# Reading the mutations of a nanobody against a phosphotransferase

The starting design was a nanobody (VHH) that had no well-defined position on its target, phosphoenolpyruvate–glycerone phosphotransferase from Eubacteriaceae. All structures and binding outcomes described here were computed rather than measured.

Target sequence: MLGMVIVSHSEKIAEGVRELALQMAKDVNIVPAGGLCDGGIGTDLEKIMNGISEADSGEGVIVLMDLGSAVMTTEMAIDMVENDVTMIDGPVVEGGIAASVTIMSGGSIEDIKNAVDECKTINKF

Starting nanobody: QVQLQESGGGLVQPGSSLRLSCAASGFTSDFSSSHWVRQAPGKGPEWVSIILEDSGATNYATSVKGRFSISRDNPSKTLYLQMNSLRPEDSAVYYCARVKQVTDPGYYGTTYKYRGQGTQVTVSS

Predicted starting complex, target first:
Amino acid sequence: MLGMVIVSHSEKIAEGVRELALQMAKDVNIVPAGGLCDGGIGTDLEKIMNGISEADSGEGVIVLMDLGSAVMTTEMAIDMVENDVTMIDGPVVEGGIAASVTIMSGGSIEDIKNAVDECKTINKF
Amino acid sequence: QVQLQESGGGLVQPGSSLRLSCAASGFTSDFSSSHWVRQAPGKGPEWVSIILEDSGATNYATSVKGRFSISRDNPSKTLYLQMNSLRPEDSAVYYCARVKQVTDPGYYGTTYKYRGQGTQVTVSS
Repeated sequence: MLGMVIVSHSEKIAEGVRELALQMAKDVNIVPAGGLCDGGIGTDLEKIMNGISEADSGEGVIVLMDLGSAVMTTEMAIDMVENDVTMIDGPVVEGGIAASVTIMSGGSIEDIKNAVDECKTINKF
Repeated sequence: QVQLQESGGGLVQPGSSLRLSCAASGFTSDFSSSHWVRQAPGKGPEWVSIILEDSGATNYATSVKGRFSISRDNPSKTLYLQMNSLRPEDSAVYYCARVKQVTDPGYYGTTYKYRGQGTQVTVSS
């Protein structure tokens, strides 16, 4: 089963997305990697690297991010680890739920990418 | 047919400085990121520093922050690590690692990771 890491500038955002996604996808390993190591706002390279290690069951990890400014730190983490990691571009809340449900259903990376892409155009009303 | 070669290591006293170099030969395209990893005897590898080639953004392990500086020379494709205020715990074999992405923007790209043979740094009184 693929693992998932939620990267965010905020620890609370990453944990909140994880908690919400687990309501729909209870068996998915979802690891929050939000905020700085000291609890401040920002992204933390070591948190992301550790999150990837924790999320990976041996079948790879996907990563979603709250904002595009997280991309640089996430790229650094991906390049430094040995794990098979894919960044998924999309809204972190709606995409996190769609991705985790797709993982639980046995979906591929391509299925996850497509599911998250659909979130970009969904209206709430 | 591509090769990375580290140099600049040696035996030095605590408080000394060293500048490590990593020469790249056989590479015809740009790297996406570059980093230094070190490995002391009986320990696992420890990340030291990374630079993203596009943005020039850098990051450092907490143990070296403020003492070490990563840089590169784009024309020569040479990566550097300036190490100041060296301590005995910095003694290790230092490896440069460089990452090349073969991009497919709509699909998972192939990531090529290259590592040199290492250069020994020994800090001893």

Each trial added mutations to the template, meaning the best design so far, and was compared with it. Residues are numbered sequentially along each chain, not by an antibody scheme.

## Trial 1: V99G + K113A

V99G + K113A lowered predicted affinity. Both mutations trimmed side chains in CDR3, the nanobody's third binding loop, removing a branched hydrophobic group and a positive charge. Neither design could be placed reliably on the target, so contacts could not explain the loss.

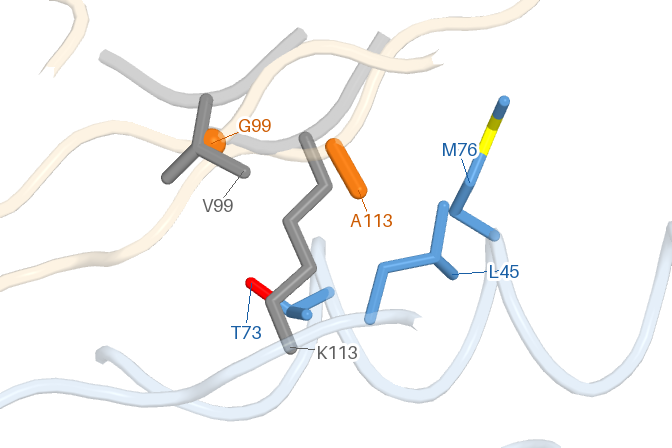
V99G + K113A near target Leu45, Thr73 and Met76, with the old binder laid onto the new pose, old side chains gray, new ones orange and target residues blue. Throughout, dashed lines are the polar contacts of just the one model drawn; only those that persist from model to model count as bonds in the text.

## Trial 2: S55G + Y108F

S55G + Y108F gave a predicted loss. The nanobody gave up a small polar side chain in CDR2 and the hydroxyl of an aromatic ring in CDR3. Its placement remained uncertain, leaving no contacts to interpret, and the starting design stayed as the template.

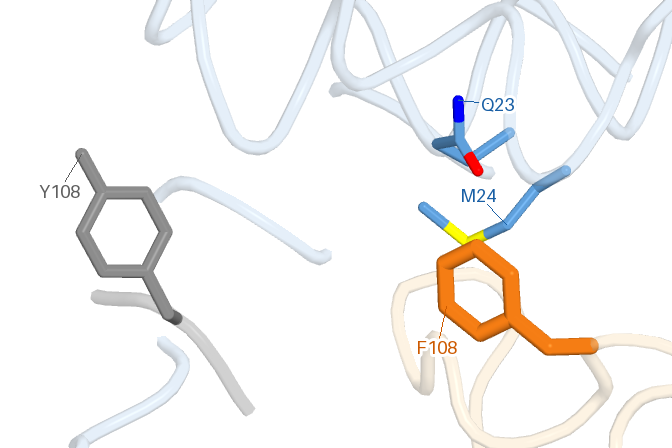
Y108F near target Gln23 and Met24, with the old binder laid onto the new pose.

## Trial 3: Y108R + T111K

Y108R + T111K produced a large predicted gain, and both CDR3 mutations entered the template. The nanobody now took up a defined pose. Its Arg108 formed a salt bridge with target Glu75, while its Lys111 lay against target Ile78 and hydrogen-bonded to that residue's backbone.

Long, positively charged side chains plausibly suited this acidic helix. Lysine can also touch a hydrophobic residue with its carbon chain while its amino group reaches a backbone carbonyl. Because the mutations came together, neither could take the credit alone.

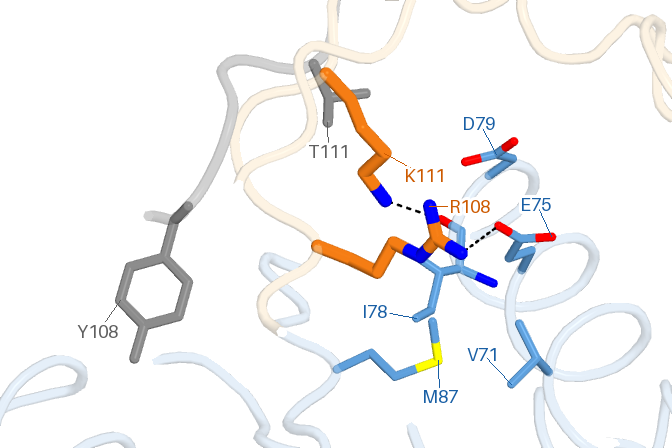
Y108R + T111K near target Glu75, Ile78 and Asp79, with the old binder laid onto the new pose.

## Trial 4: T58Y + N59Y

With T58Y + N59Y, predicted affinity was much lower. In CDR2, Thr58 had grazed target Met76, whereas Tyr58 found no lasting partner. Binder Asn59 had rested against target Leu45 and Met76, and its replacement kept Met76 but traded Leu45 for Met72.

Binder Trp47 also lost its packing against target Glu46, as did binder Ala57 against target Met72. Two adjacent rings may have been too bulky to preserve the surrounding fit.

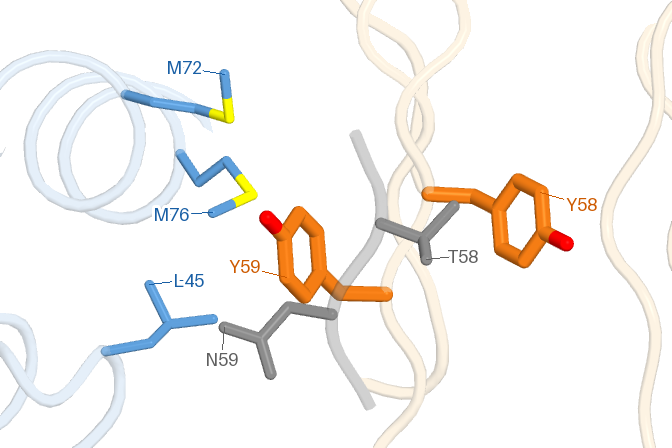
T58Y + N59Y beside target Leu45, Met72 and Met76.

## Trial 5: Q101R + R108Y

Q101R + R108Y is expected to enhance affinity, and this variant became the template. In CDR3, Gln101 had made no consistent contact, but Arg101 lay along target Glu75 and Asp79 and formed salt bridges with both. Restoring binder Tyr108 exchanged that position's bridge to Glu75 for packing against target Met87. Binder Ala57 loosened from target Met72.

The two target acids sit about one helical turn apart, where a single arginine can reach both. Position 101 may therefore have been a better home for the charge than 108, although the two mutations were not tested separately.

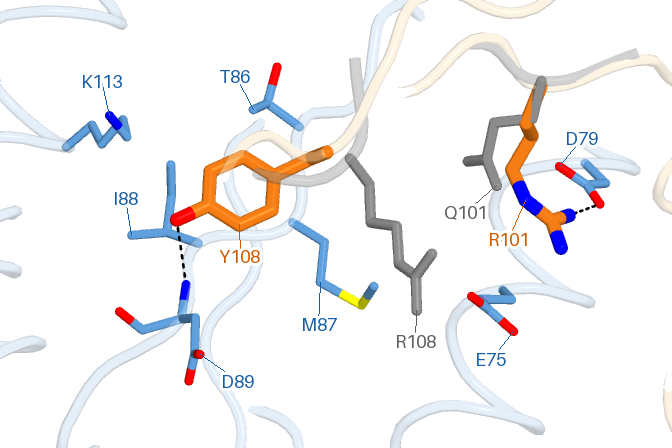
Q101R + R108Y with target residues including Glu75, Asp79 and Met87.

## Trial 6: K111M + K113V

K111M + K113V brought a large predicted loss. In the template's CDR3, Lys111 had hydrogen-bonded to the backbone of target Ile78, and Lys113 to the backbone of target Asp79 and Val81. The variant had no dependable pose. Methionine and valine side chains carry no charge and cannot donate such bonds, which suggested that at least one lysine helped to hold the loop on the target.

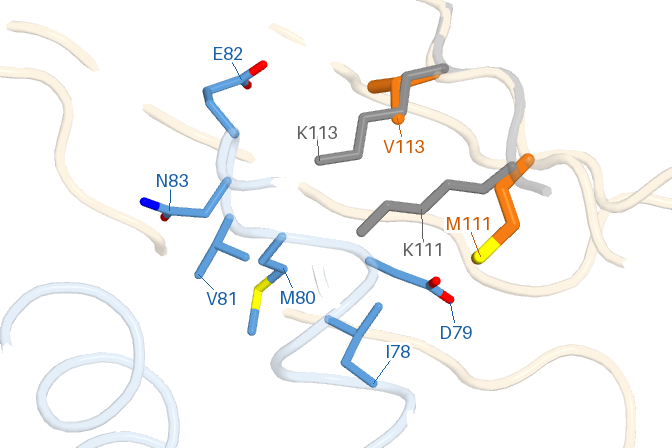
K111M + K113V along target Ile78 through Asn83, with the variant laid onto the earlier design's pose.

## Trial 7: I50F + A57V

Predicted affinity for I50F + A57V was far lower. In CDR2, Ile50 had nestled against target Met76 and Met80, and Ala57 had brushed target Met72 and Met76. With both enlarged, the nanobody could no longer be placed with confidence. Methionines generally welcome hydrophobic partners, so size or shape was the likelier problem.

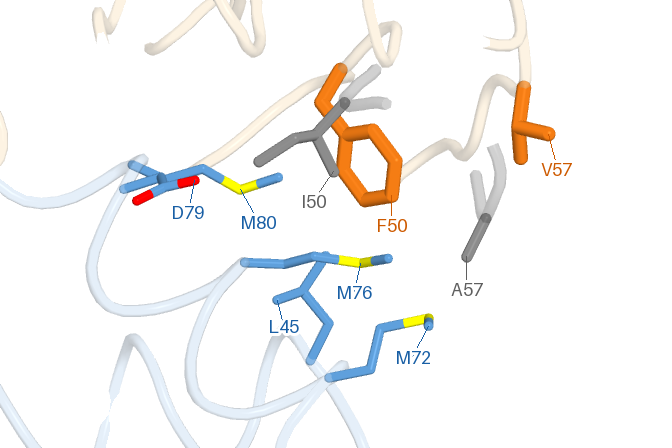
I50F + A57V with target residues including Met72, Met76 and Met80.

## Trial 8: I50S + R101S

I50S + R101S is expected to reduce affinity sharply. The variant lacked a reliable pose. Serine is small and polar, a poor substitute for binder Ile50 against target Met76 and Met80, and it cannot reproduce the salt bridges from binder Arg101 to target Glu75 and Asp79. Hydrophobic packing and charge pairing were removed together, so their shares of the loss were unknown.

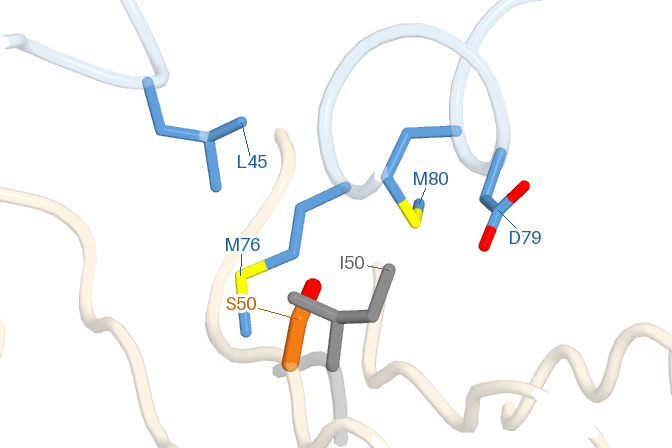
I50S near target Leu45, Met76, Asp79 and Met80.

## Trial 9: T58I + G109T

T58I + G109T gave a predicted gain, and both mutations were carried forward. In CDR2, Ile58 only skimmed target Met76, as threonine had. In CDR3, Thr109 made light contact with target Val85 and Thr86, where glycine had made none that lasted.

The clearer changes lay elsewhere. Binder Leu52 gained packing against target Glu75, and binder Tyr108 moved from target Met87 to target Ile109. Threonine restricts the backbone more than glycine does and may have helped to settle the loop, but the contacts did not establish which mutation mattered.

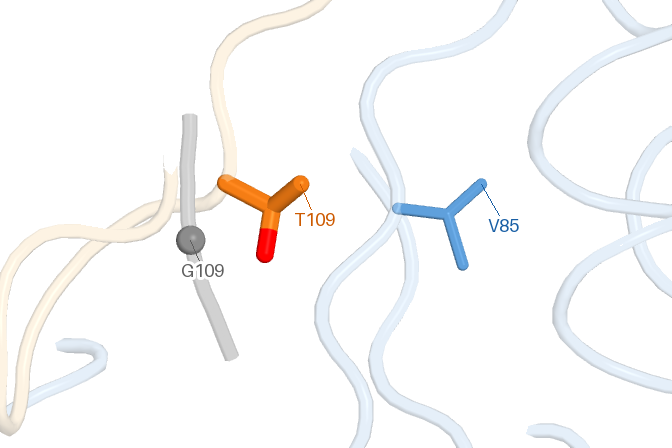
G109T beside target Val85.

## Trial 10: I58V + R101I

I58V + R101I left predicted affinity much lower. Binder Val58 kept the faint contact with target Met76, but Ile101 lost all of the arginine's packing and salt bridges with target Glu75 and Asp79, making it the more likely cause.

Binder Lys111 gained a salt bridge to target Asp79 while losing its backbone bond to target Ile78. Binder Leu52 and Tyr108 slipped from target Glu75 and Ile109, respectively. New packing between binder Trp47 and target Met49 apparently did not compensate.

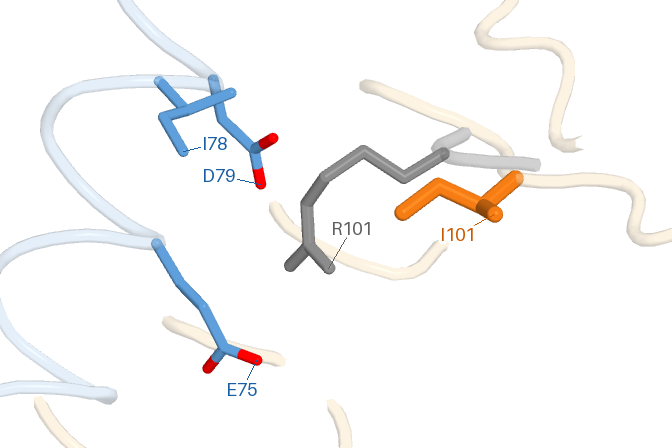
R101I near target Glu75, Ile78 and Asp79.

## Trial 11: Y108Q + K111D

Y108Q + K111D led to a steep predicted loss. Binder Lys111 had lain against target Ile78 and bonded to the backbone of target Ile78, Val81 and Asn83, whereas Asp111 held no stable contact. Binder Gln108 merely brushed target Asp84, in place of tyrosine's packing on target Ile109.

The end of a helix exposes carbonyl oxygens, which favor a positive hydrogen-bond donor, so aspartate was probably a poor match. Binder Lys113 picked up the bond to target Ile78, but binder Arg101 and Leu52 both lost their hold on target Glu75.

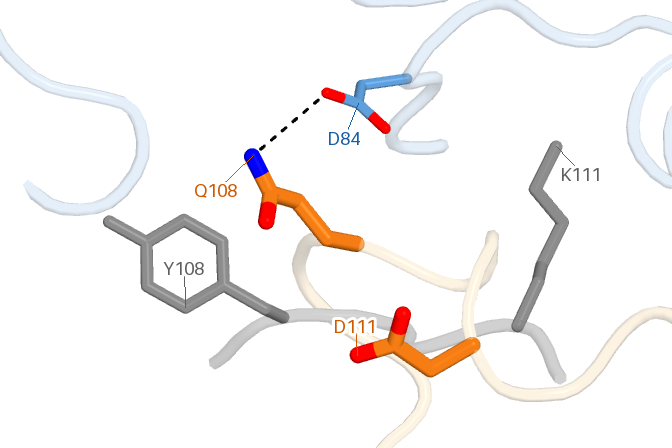
Y108Q + K111D near target Asp84, with the old binder laid onto the new pose.

## Trial 12: L52F + Y108W

L52F + Y108W is expected to reduce affinity greatly. Both larger residues kept their predecessors' partners: Phe52 in CDR2 met target Met72, Glu75 and Met76, and Trp108 in CDR3 met target Ile109. Binder Trp47 even added target Met49. Strain from the extra bulk was possible, but the contacts did not explain this result.

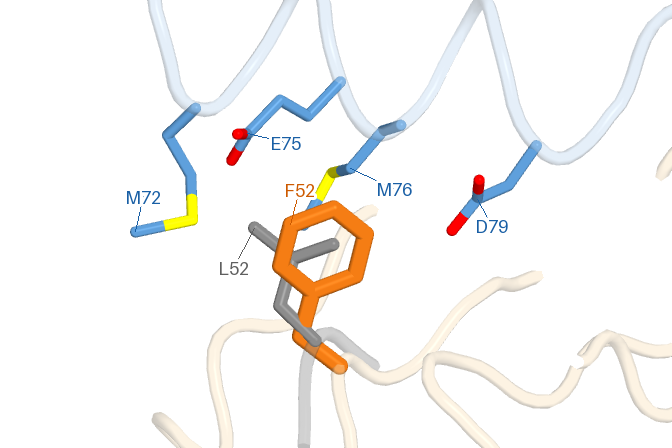
L52F beside target Met72, Glu75, Met76 and Asp79.

## Trial 13: S33R + Y108I

For S33R + Y108I, the predicted loss was large. Ser33 in CDR1 had sat against target Asp79 and hydrogen-bonded to it, while binder Tyr108 had leaned on target Ile109. The variant had no clear placement. Arginine might seem a natural partner for aspartate, but it may not have fitted where a residue as short as serine already reached the target.

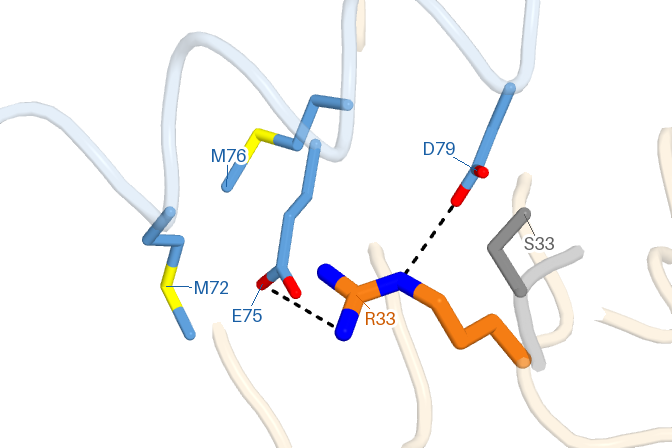
S33R near target Met72, Glu75, Met76 and Asp79.

## Trial 14: H35V + G106D

H35V + G106D made predicted affinity far lower. His35 in CDR1 had pressed against target Met80, which the shorter valine scarcely reached. Gly106 in CDR3 had lightly touched target Glu110 and target Lys113, and aspartate kept neither contact. Looser packing, repulsion from target Glu110 or the loss of glycine's flexibility could each have contributed.

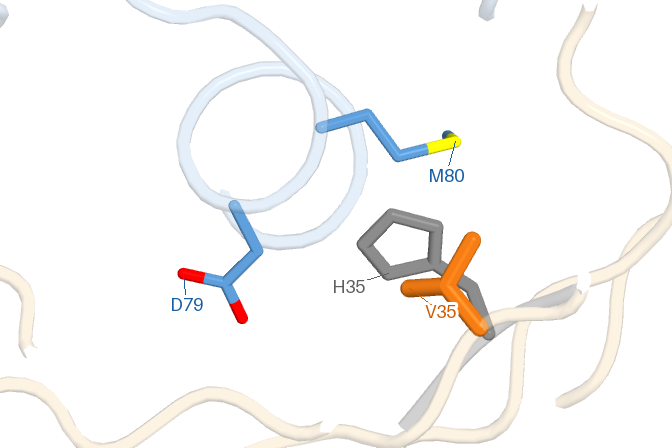
H35V beside target Asp79 and Met80.

## Trial 15: Y108I + K113E

Y108I + K113E left predicted affinity about the same, and the template was kept. Binder Ile108 still packed against target Ile109, so an aromatic ring seemed unnecessary there. This pointed to S33R as the likelier cause of the loss in trial 13.

Binder Lys113 had bonded to the backbone of target Met80 and formed a salt bridge with target Glu82, whereas Glu113 only grazed target Asp79. Elsewhere, binder Trp47 gained target Met49, binder Leu52 lost target Glu75, and binder Lys111 lost its bond to target Asn83. A salt bridge exposed to water can be worth little, which may be why the charge reversal was tolerated.

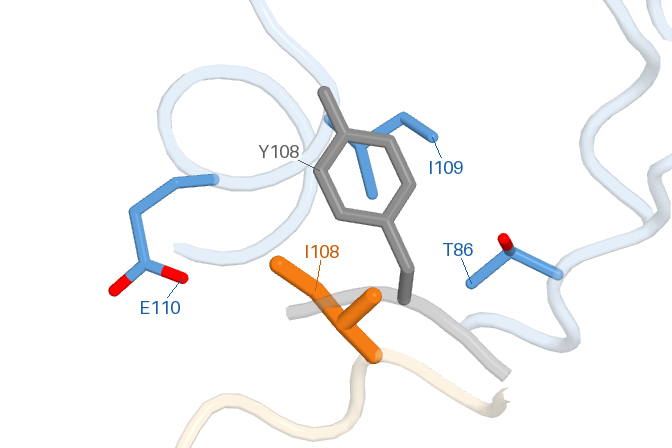
Y108I near target Thr86, Ile109 and Glu110.

## Trial 16: I58V + K113E

With I58V + K113E, predicted affinity was essentially unchanged, and neither mutation was retained. Binder Val58 skimmed target Met76 as isoleucine had. Binder Glu113 again gave up the bonds to target Met80 and Glu82, and binder Leu52 again lost target Glu75.

Tolerance of Val58 strengthened the case that R101I drove the loss in trial 10. Likewise, the repeated tolerance at binder position 113 suggested that Lys111 was the more important lysine in trial 6.

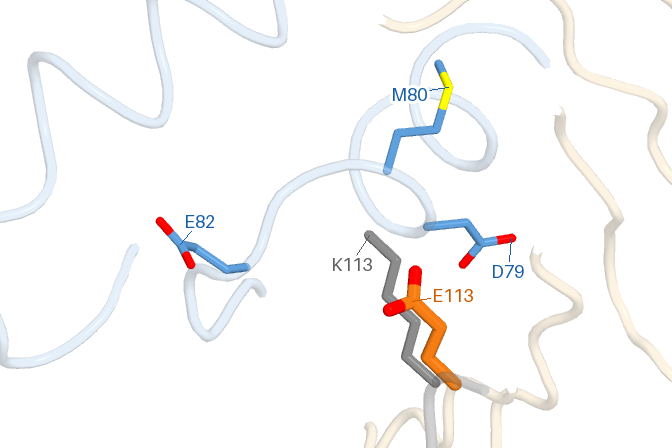
K113E near target Asp79, Met80 and Glu82.

## Trial 17: V99Y + K111W

V99Y + K111W resulted in a large predicted loss. In CDR3, Val99 had rested on target Asp79, and Lys111 had bonded to the target backbone at Ile78, Val81 and Asn83. With bulky aromatics at both positions, no trustworthy pose emerged. Tyrosine may have crowded the helix, and tryptophan's single ring NH could hardly replace lysine's charged amino group.

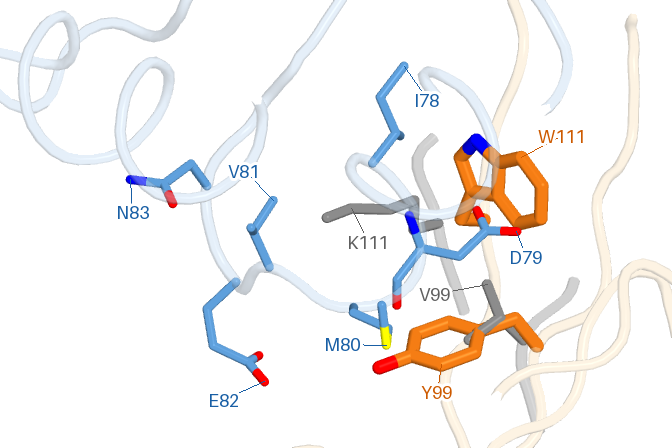
V99Y + K111W along target Ile78 through Asn83, with the variant laid onto the earlier design's pose.

## The best design

The variant from trial 9 ranked highest, with a confidently modelled interface and far higher predicted affinity than the starting design. It differed from the start by T58I + Q101R + G109T + T111K.

Final nanobody: QVQLQESGGGLVQPGSSLRLSCAASGFTSDFSSSHWVRQAPGKGPEWVSIILEDSGAINYATSVKGRFSISRDNPSKTLYLQMNSLRPEDSAVYYCARVKRVTDPGYYTTKYKYRGQGTQVTVSS

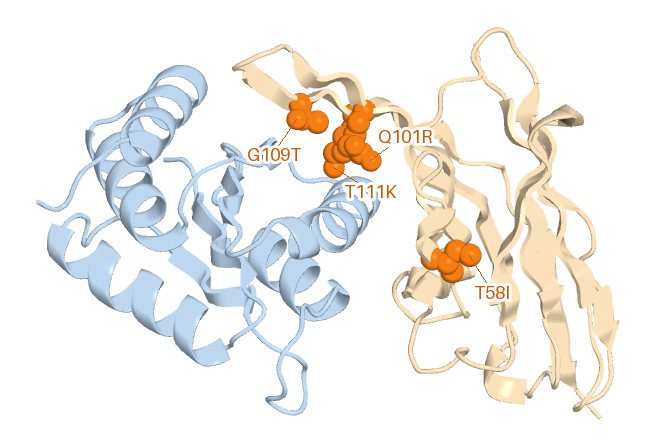
The whole final complex, with the target pale blue, the binder pale orange and the side chains that differ from the start as orange spheres.

## What this target wants from a binder

The predictions favor a binder that covers the acidic, methionine-rich stretch of the target from Met72 to Met80, with positive charge at two CDR3 positions. Arginine at 101 paired with target Glu75 and Asp79, and lysine at 111 bonded to the backbone where the helix ran into a loop. Every variant that replaced either one showed a large predicted loss, although each also carried a second mutation.

Around these, the predictions favor keeping side chains of closely fitting size. Binder Ile50, Leu52, His35 and Asn59 covered the target's methionines, with framework Trp47 against target Leu45, Glu46 and Met80. A small hydrogen-bonding residue at binder position 33 and a compact hydrophobic one at 99 sat against target Asp79. There was more freedom at binder position 58 (isoleucine or valine), 108 (tyrosine or isoleucine) and 113 (lysine or glutamate).

The predictions argue against neutral or acidic replacements for binder Arg101 and Lys111, and against added bulk facing the helix at binder positions 33, 50, 52, 59 and 99. They also disfavor the variants that shrank binder His35 or Ile50. Since all these mutations came in pairs, the overall pattern of well-placed positive charge and snug packing is firmer than the verdict on any single one.